# Reading a nanobody interface on an ArsR-type protein

A glutamate sits on one helix of the target, with an arginine and a leucine about a turn away, so negative charge, positive charge and nonpolar surface lie side by side. The target is an HTH arsR-type domain-containing protein from Pseudomonadota, and the binder is a 112-residue nanobody. All structures and binding effects here come from computation, not measurement.

Target sequence: MLESDVQPLSAGQVEDVAEVFRLLGEPNRLRIVLACLDGAHEVGEIVERLGLSQSLTSHHLRLLRTARILRAERRGRHVAYALDDDHVRDVVANMVAHLTEAHDHHGHSHPPHDGDLDQSEGAER

Starting nanobody: EVQLVESGGGLVQAGGSLRLSCVASGITLSGKMLAWYRQPPGNERDWVATIFSGFTDYADSVKGRFTVSRDNAKNTLYLQMNSLEPEDTATYYCWDVSKNIWGQGTLVTVSS

In silico complex, binder last:
Amino acid sequence: MLESDVQPLSAGQVEDVAEVFRLLGEPNRLRIVLACLDGAHEVGEIVERLGLSQSLTSHHLRLLRTARILRAERRGRHVAYALDDDHVRDVVANMVAHLTEAHDHHGHSHPPHDGDLDQSEGAER
Amino acid sequence: EVQLVESGGGLVQAGGSLRLSCVASGITLSGKMLAWYRQPPGNERDWVATIFSGFTDYADSVKGRFTVSRDNAKNTLYLQMNSLEPEDTATYYCWDVSKNIWGQGTLVTVSS
Repeated sequence: MLESDVQPLSAGQVEDVAEVFRLLGEPNRLRIVLACLDGAHEVGEIVERLGLSQSLTSHHLRLLRTARILRAERRGRHVAYALDDDHVRDVVANMVAHLTEAHDHHGHSHPPHDGDLDQSEGAER
Repeated sequence: EVQLVESGGGLVQAGGSLRLSCVASGITLSGKMLAWYRQPPGNERDWVATIFSGFTDYADSVKGRFTVSRDNAKNTLYLQMNSLEPEDTATYYCWDVSKNIWGQGTLVTVSS
């Protein structure tokens, strides 16, 4: 029996929360979110850190923004991305801490950049 | 088994309107992040609009003219396209983002 601070959620709200977790379950989207744990970053900074293509990174950032996982912040002529709020940050950071407590040095891995990216999210068919 | 099927495409004069539908079978669209993409003839597939939990986002080229919506009771995603221009000519696809499932597309041709 759940306590009152997580109830009542409508069936639609449960579905929304479930979809957020599915979106985070895609490794490139998760890596982007992890790269934003320390603050706001422009697309180029995220591309450099993760070794993803700029088009793939921008694609994922758009999805994360629509899901309200990240928010866009304007910096003059540039846009930076940050975690949408402290709730999102806490969920991601706590899961990382939970999984890495005995192995604190598991950092973000660069995904394979070249031949492993098939660009299946919205690019081919 | 799981399918997304677009419909509502066709030939329309510039300045006209069309509404596209994307009906899902084998999966429930409620609670899903869904998107519309389009592929102009001879070109790559371009993003059009995304919807999740009442939030929407649009490509700059269509903002103010196109509206994405869904009807959960009919398990259908819609794209209302107003003030159509010849450069909107494309095959339009719906996409279930988390499942990475695409429809087969519906052709929209906008004549000048």

Numbering runs sequentially along each chain, not by an antibody scheme. That trio is the target's Glu19, Arg22 and Leu23, and the site also takes in a second helix, from His59 to Ala67, and the loop residue Arg68. Every mutation is in the nanobody, and each mutant is made from and compared with the running best, initially the starting design.

## Mutant 1

What do Val97 to Ile and Ser98 to Ala do to the interaction with the target?

Result: They are predicted to loosen it, and both are dropped. In CDR3, Ala98 lacks the hydroxyl that bonds serine to target Glu19, while Ile97 keeps valine's contact with target Leu63 but loses Leu23. The binder's Tyr37 also loses its hydrogen bond to target His59. Either mutation could be responsible.

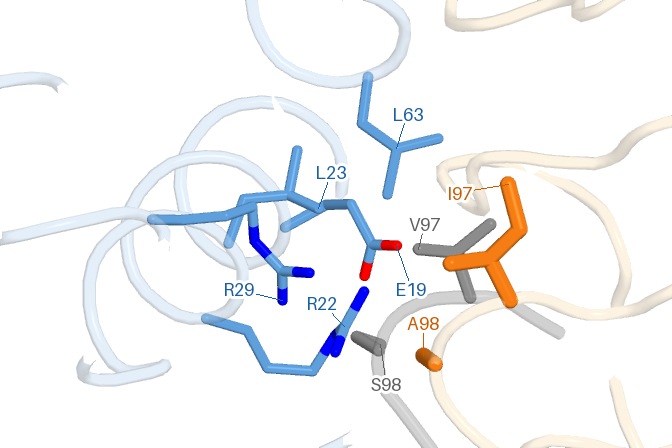
Ser98 to Ala and Val97 to Ile, with old side chains in gray, new ones in orange, and target residues including Glu19, Leu23 and Leu63 in blue. These views use one predicted model apiece and draw its polar contacts as dashes; some don't hold up in repeat predictions, and the text doesn't count them.

## Mutant 2

True or false: with Gly31 to Ala and Phe52 to Leu, the nanobody binds less tightly than the running best does.

Result: True, it is predicted to bind less tightly and is set aside. The CDR2 ring of Phe52 lies against target Asp16, Glu19, Val20 and Ala67, whereas leucine reaches only Ala67. In CDR1, Ala31 gains packing against target Glu15 and Asp16, but neighboring Ser30 loses its hydrogen bond to Glu15. The missing ring is a plausible cause, though it is not tested alone.

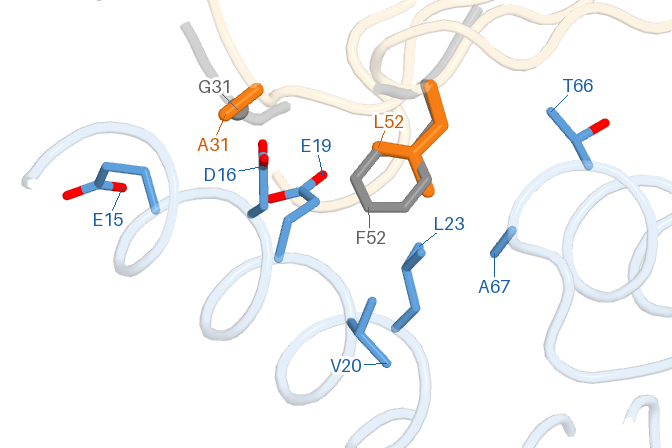
Phe52 to Leu and Gly31 to Ala, with target Glu15, Asp16, Glu19, Val20 and Ala67.

## Mutant 3

What happens to binding with Gly31 to Gln and Asn100 to Lys?

Result: It is expected to go down, so the starting design stays. Gln31 rests against target Gly12 and Glu15, where glycine only grazes the helix, but the bond from binder Ser30 to Glu15 disappears again. A side chain at position 31 may disturb CDR1. In CDR3, Asn100 hardly meets the target and Lys100 makes no lasting contact.

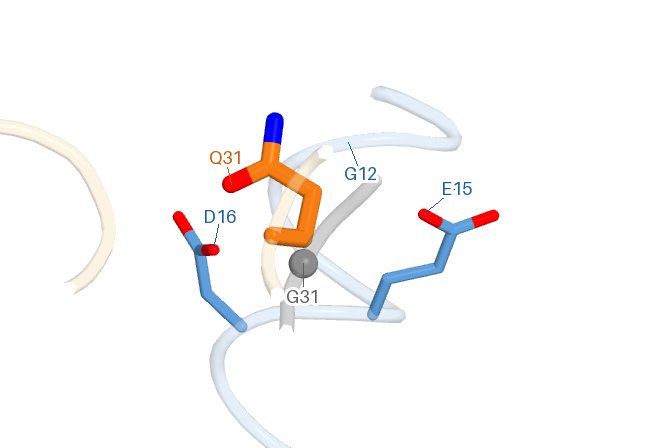
Gly31 to Gln, with target Gly12, Glu15 and Asp16.

## Mutant 4

What is the effect of Lys32 to Arg and Phe52 to Tyr on binding?

Result: Neutral, by prediction, and neither is kept. Tyr52 retains much of the ring's packing, trades target Val20 for Thr66, and hydrogen-bonds to the Asp16 backbone. Arg32 loses lysine's contact with target Glu19 and remains near the like charge of Arg22. Another aromatic ring seems acceptable at position 52.

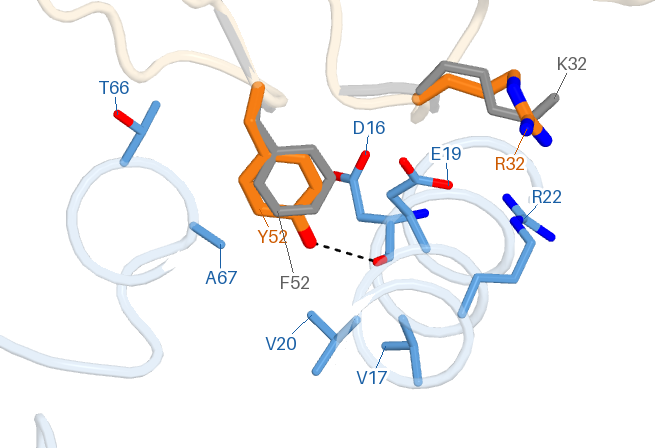
Phe52 to Tyr and Lys32 to Arg, with target Asp16, Glu19, Arg22, Thr66 and Ala67.

## Mutant 5

Would Phe55 to Asn with Ser98 to Leu make a stronger or weaker binder?

Result: Stronger, as modelled, and this becomes the running best. Leu98 gives up serine's hydrogen bond but packs against target Glu19, Arg22 and Leu23, whose side chains all offer nonpolar carbon. In CDR2, Asn55 keeps phenylalanine's contact with target Arg68 and adds a hydrogen bond to the Thr66 backbone. Either gain may outweigh the losses elsewhere, which include the bond from binder Tyr37 to target His59.

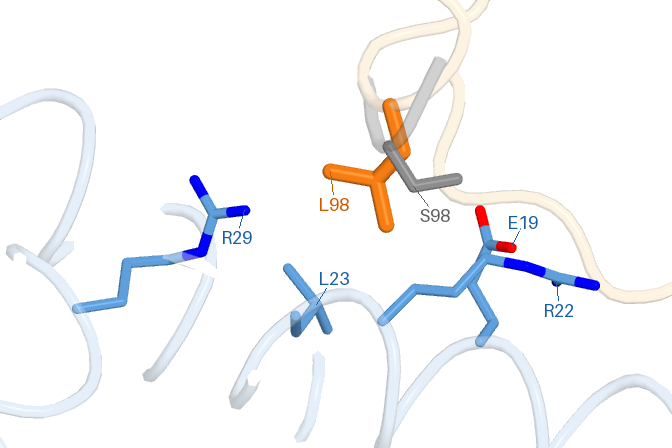
Ser98 to Leu, with target Glu19, Arg22 and Leu23.

## Mutant 6

What does Thr50 to His do to the interaction?

Result: It tightens the predicted interaction and is carried forward. Threonine at this CDR2 position touches only target Thr66. Histidine hydrogen-bonds to Thr66 and extends to Arg62 and Leu63, although binder Met33 slips off target Leu23. The longer polar side chain probably helps through its new bond, its wider packing, or both.

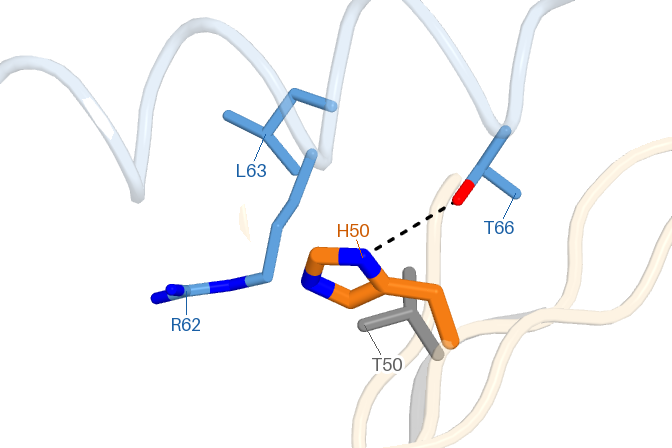
Thr50 to His, with target Arg62, Leu63 and Thr66.

## Mutant 7

True or false: the Leu98 to Ile mutant binds less tightly than the running best does.

Result: False; computed binding is roughly equal, and Leu98 stays. Both isomers lie against target Glu19, Arg22 and Leu23, which suggests that this patch cares more about nonpolar bulk than about where the side chain branches.

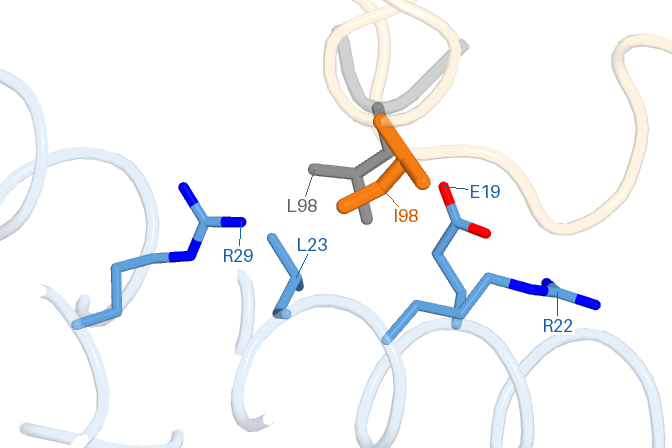
Leu98 to Ile, with target Glu19, Arg22 and Leu23.

## Mutant 8

What happens to binding with Ile51 to Tyr and Lys99 to Arg?

Result: It is predicted to go up, and both join the running best. In CDR3, Lys99 has no stable partner, but Arg99 forms a salt bridge with target Glu19 despite approaching the positive Arg22. Position 51 in CDR2 only brushes target Thr66, before and after. The bridge is the likelier explanation, but a contribution from Tyr51 cannot be excluded.

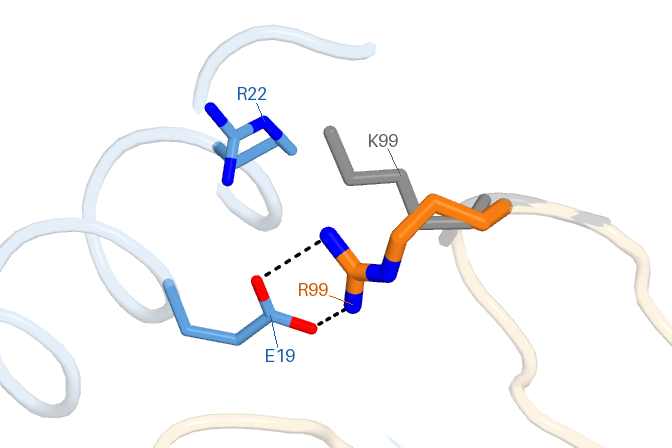
Lys99 to Arg, with target Glu19 and Arg22.

## Mutant 9

What is the effect of Lys32 to Arg on its own?

Result: Neutral in the prediction, so lysine stays. By now Lys32 only skims target Glu15 and Glu19, and arginine merely skims Glu19. Neither forms a salt bridge, so a nearby opposite charge is apparently not enough.

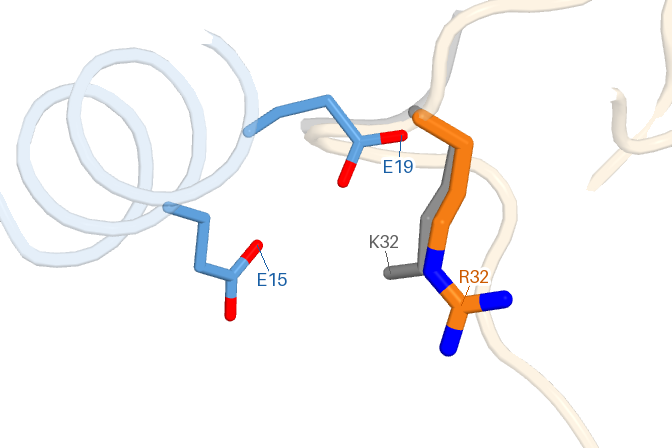
Lys32 to Arg, with target Glu15 and Glu19.

## Mutant 10

Would Leu98 to Lys make a stronger or weaker binder?

Result: Weaker, as computed, and it is discarded. Lysine keeps contact with target Arg22 but loses Glu19 and Leu23. Glu19 also loses its hydrogen bond to the binder's Met33 backbone and its salt bridge with Arg99. A charge in this nonpolar position seems to unsettle the surrounding network.

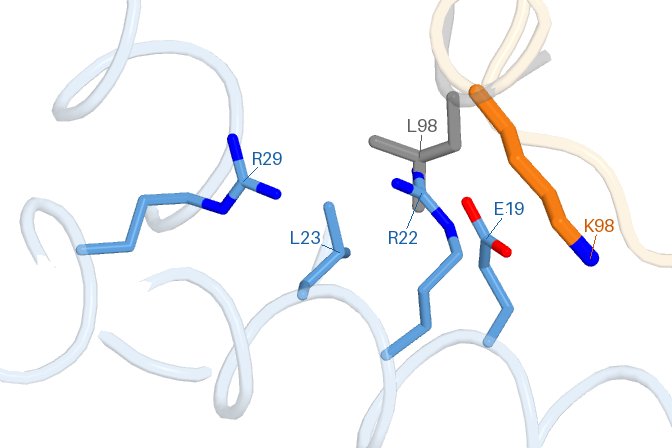
Leu98 to Lys, with target Glu19, Arg22 and Leu23.

## Mutant 11

What do Lys32 to His and His50 to Asn do to the interaction?

Result: Nothing notable; the modelled interaction holds, and the running best is unchanged. Position 32 stays peripheral. Asn50 loses histidine's packing against target Arg62 and Leu63 but keeps a hydrogen bond to Thr66, hinting that the bond matters more than the ring. New packing of binder Asp57 against target Thr66 may also compensate.

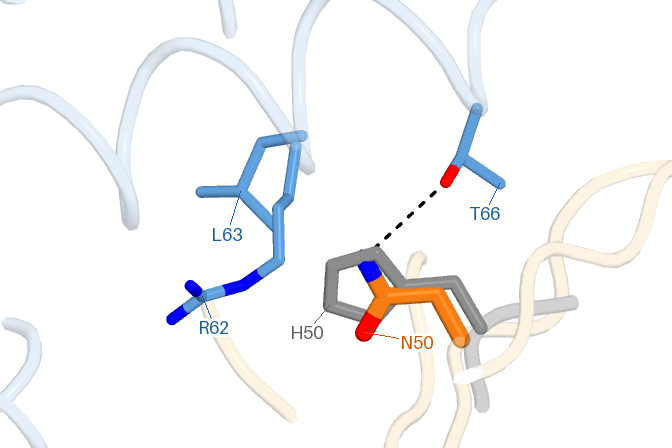
His50 to Asn, with target Arg62, Leu63 and Thr66.

## Mutant 12

True or false: with Phe52 to Asn and Arg99 to Ser, the nanobody binds less tightly than the running best does.

Result: True, predicted binding is far weaker, and both are rejected. Neither small polar replacement holds on to the target. The ring's packing across target Asp16, Glu19, Val20 and Ala67 vanishes along with arginine's salt bridge to Glu19. The large drop probably reflects both losses, in unknown shares.

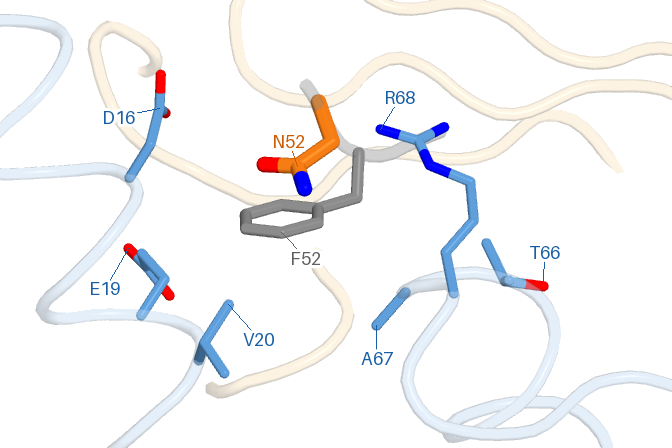
Phe52 to Asn, with target Asp16, Glu19, Val20 and Ala67.

## Mutant 13

What happens to binding with Ser30 to Arg and Asn55 to Trp?

Result: It is expected to stay put, and neither is adopted. Arg30 settles against target Gly12, which serine only grazes. Trp55 exchanges asparagine's hydrogen bonds to target Thr66 and Arg68 for packing against Ala67 and Arg68, while binder Asp57 gains a salt bridge with Arg68. Gains and losses may cancel.

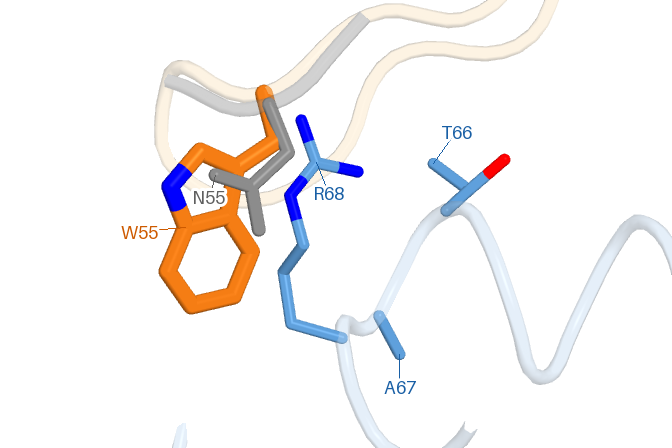
Asn55 to Trp, with target Thr66, Ala67 and Arg68.

## Mutant 14

What is the effect of Ser30 to Ala and Leu98 to Arg on binding?

Result: Negative, by prediction, so the running best stands. Arg98 gains a salt bridge with target Glu19, but loses Leu23 and brings positive charge close to Arg22. Ala30 gives up only faint contacts, making position 98 the likelier cause. A new salt bridge need not repay lost nonpolar packing.

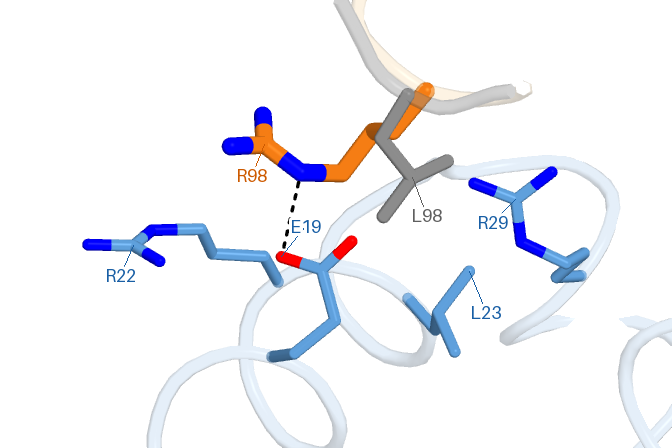
Leu98 to Arg, with target Glu19, Arg22 and Leu23.

## Mutant 15

Would Phe52 to Leu with Arg99 to Ile make a stronger or weaker binder?

Result: Weaker, as modelled, and the pair is dropped. Leu52 holds target Glu19 and Ala67 but misses Asp16 and Val20, and Ile99 offers no contact in place of the salt bridge to Glu19. Leucine's partial packing may explain why the decline is smaller than with Asn52 and Ser99.

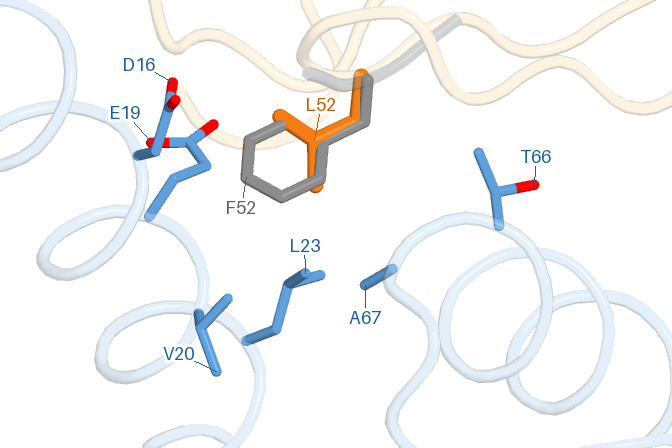
Phe52 to Leu, with target Asp16, Glu19, Val20 and Ala67.

## Mutant 16

What does Met33 to Leu do to the interaction?

Result: Nothing notable is predicted, and methionine stays. This CDR1 residue bonds to target Glu19 through its backbone, which leucine does too. The new side chain keeps target Leu63 and trades Thr66 and Ala67 for Leu23, apparently an even exchange.

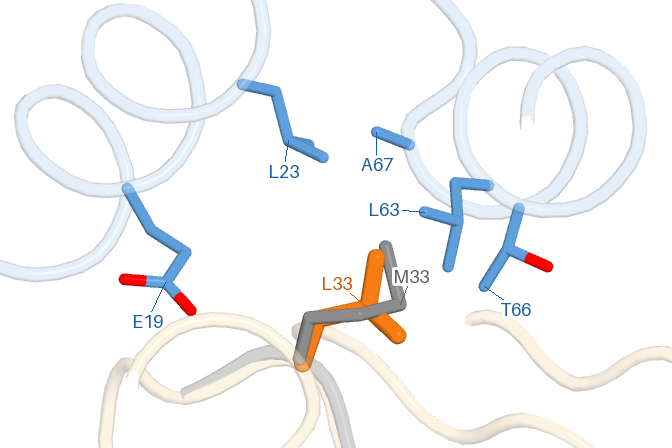
Met33 to Leu, with target Glu19, Leu23, Leu63, Thr66 and Ala67.

## Mutant 17

True or false: with Gly54 to Thr and Leu98 to Ser, the nanobody binds less tightly than the running best does.

Result: True, computed binding is weaker, and neither is kept. Ser98 regains its hydrogen bond to target Glu19 but loses leucine's packing against Glu19 and Leu23, consistent with a preference for nonpolar bulk here. Position 54 has no lasting target contact either way, although replacing glycine could alter the shape of CDR2.

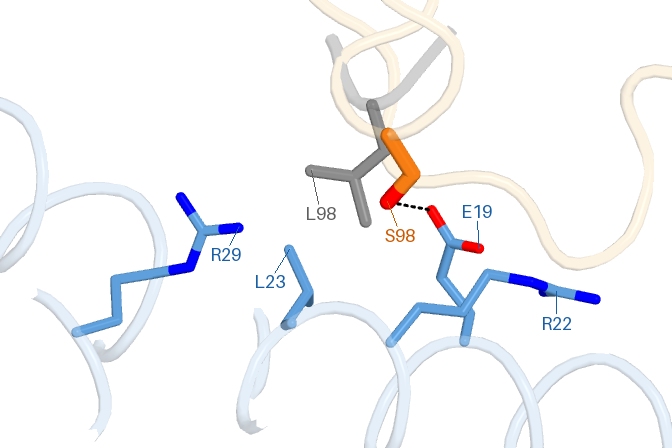
Leu98 to Ser, with target Glu19, Arg22 and Leu23.

## The overall best

Mutant 8 is the best design, predicted to bind far better than the start, and its interface is modelled with confidence. It carries Thr50 to His, Ile51 to Tyr, Phe55 to Asn, Ser98 to Leu and Lys99 to Arg.

Final nanobody: EVQLVESGGGLVQAGGSLRLSCVASGITLSGKMLAWYRQPPGNERDWVAHYFSGNTDYADSVKGRFTVSRDNAKNTLYLQMNSLEPEDTATYYCWDVLRNIWGQGTLVTVSS

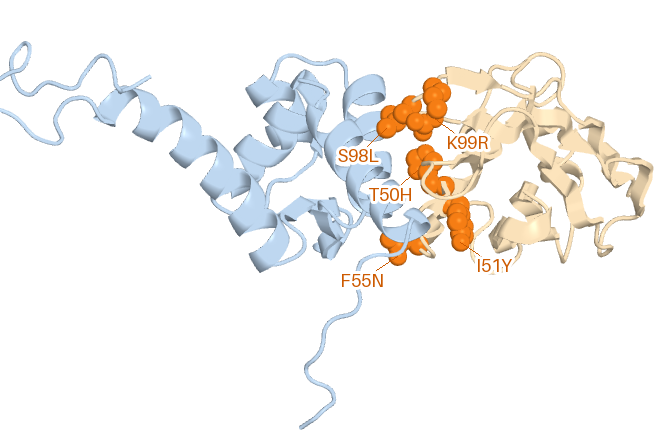
The whole final complex, with the target in pale blue, the binder in pale orange, and side chains that differ from the start as orange spheres.

## What this target wants

Around target Glu19, Arg22 and Leu23, the predictions favor a division of labor in CDR3: leucine or isoleucine at position 98 for packing, and probably arginine at 99 for the salt bridge. They also favor an aromatic ring at binder position 52, spanning the helices from target Asp16 to Ala67. The evidence for positions 52 and 99 comes only from paired mutations.

At target Thr66, the predictions favor a hydrogen-bonding histidine or asparagine at binder position 50. Position 55 accepts asparagine or tryptophan, and position 33 accepts methionine or leucine while its backbone bonds to target Glu19. The binder's Trp47, Ser53, Asp57 and Trp95 also line the interface but are never varied, and Val97 stays against target Leu63.

The changes to avoid are those that accompany weaker predicted binding: a small or positively charged side chain at binder position 98, loss of the ring at 52, loss of arginine at 99, and possibly replacement of Gly31.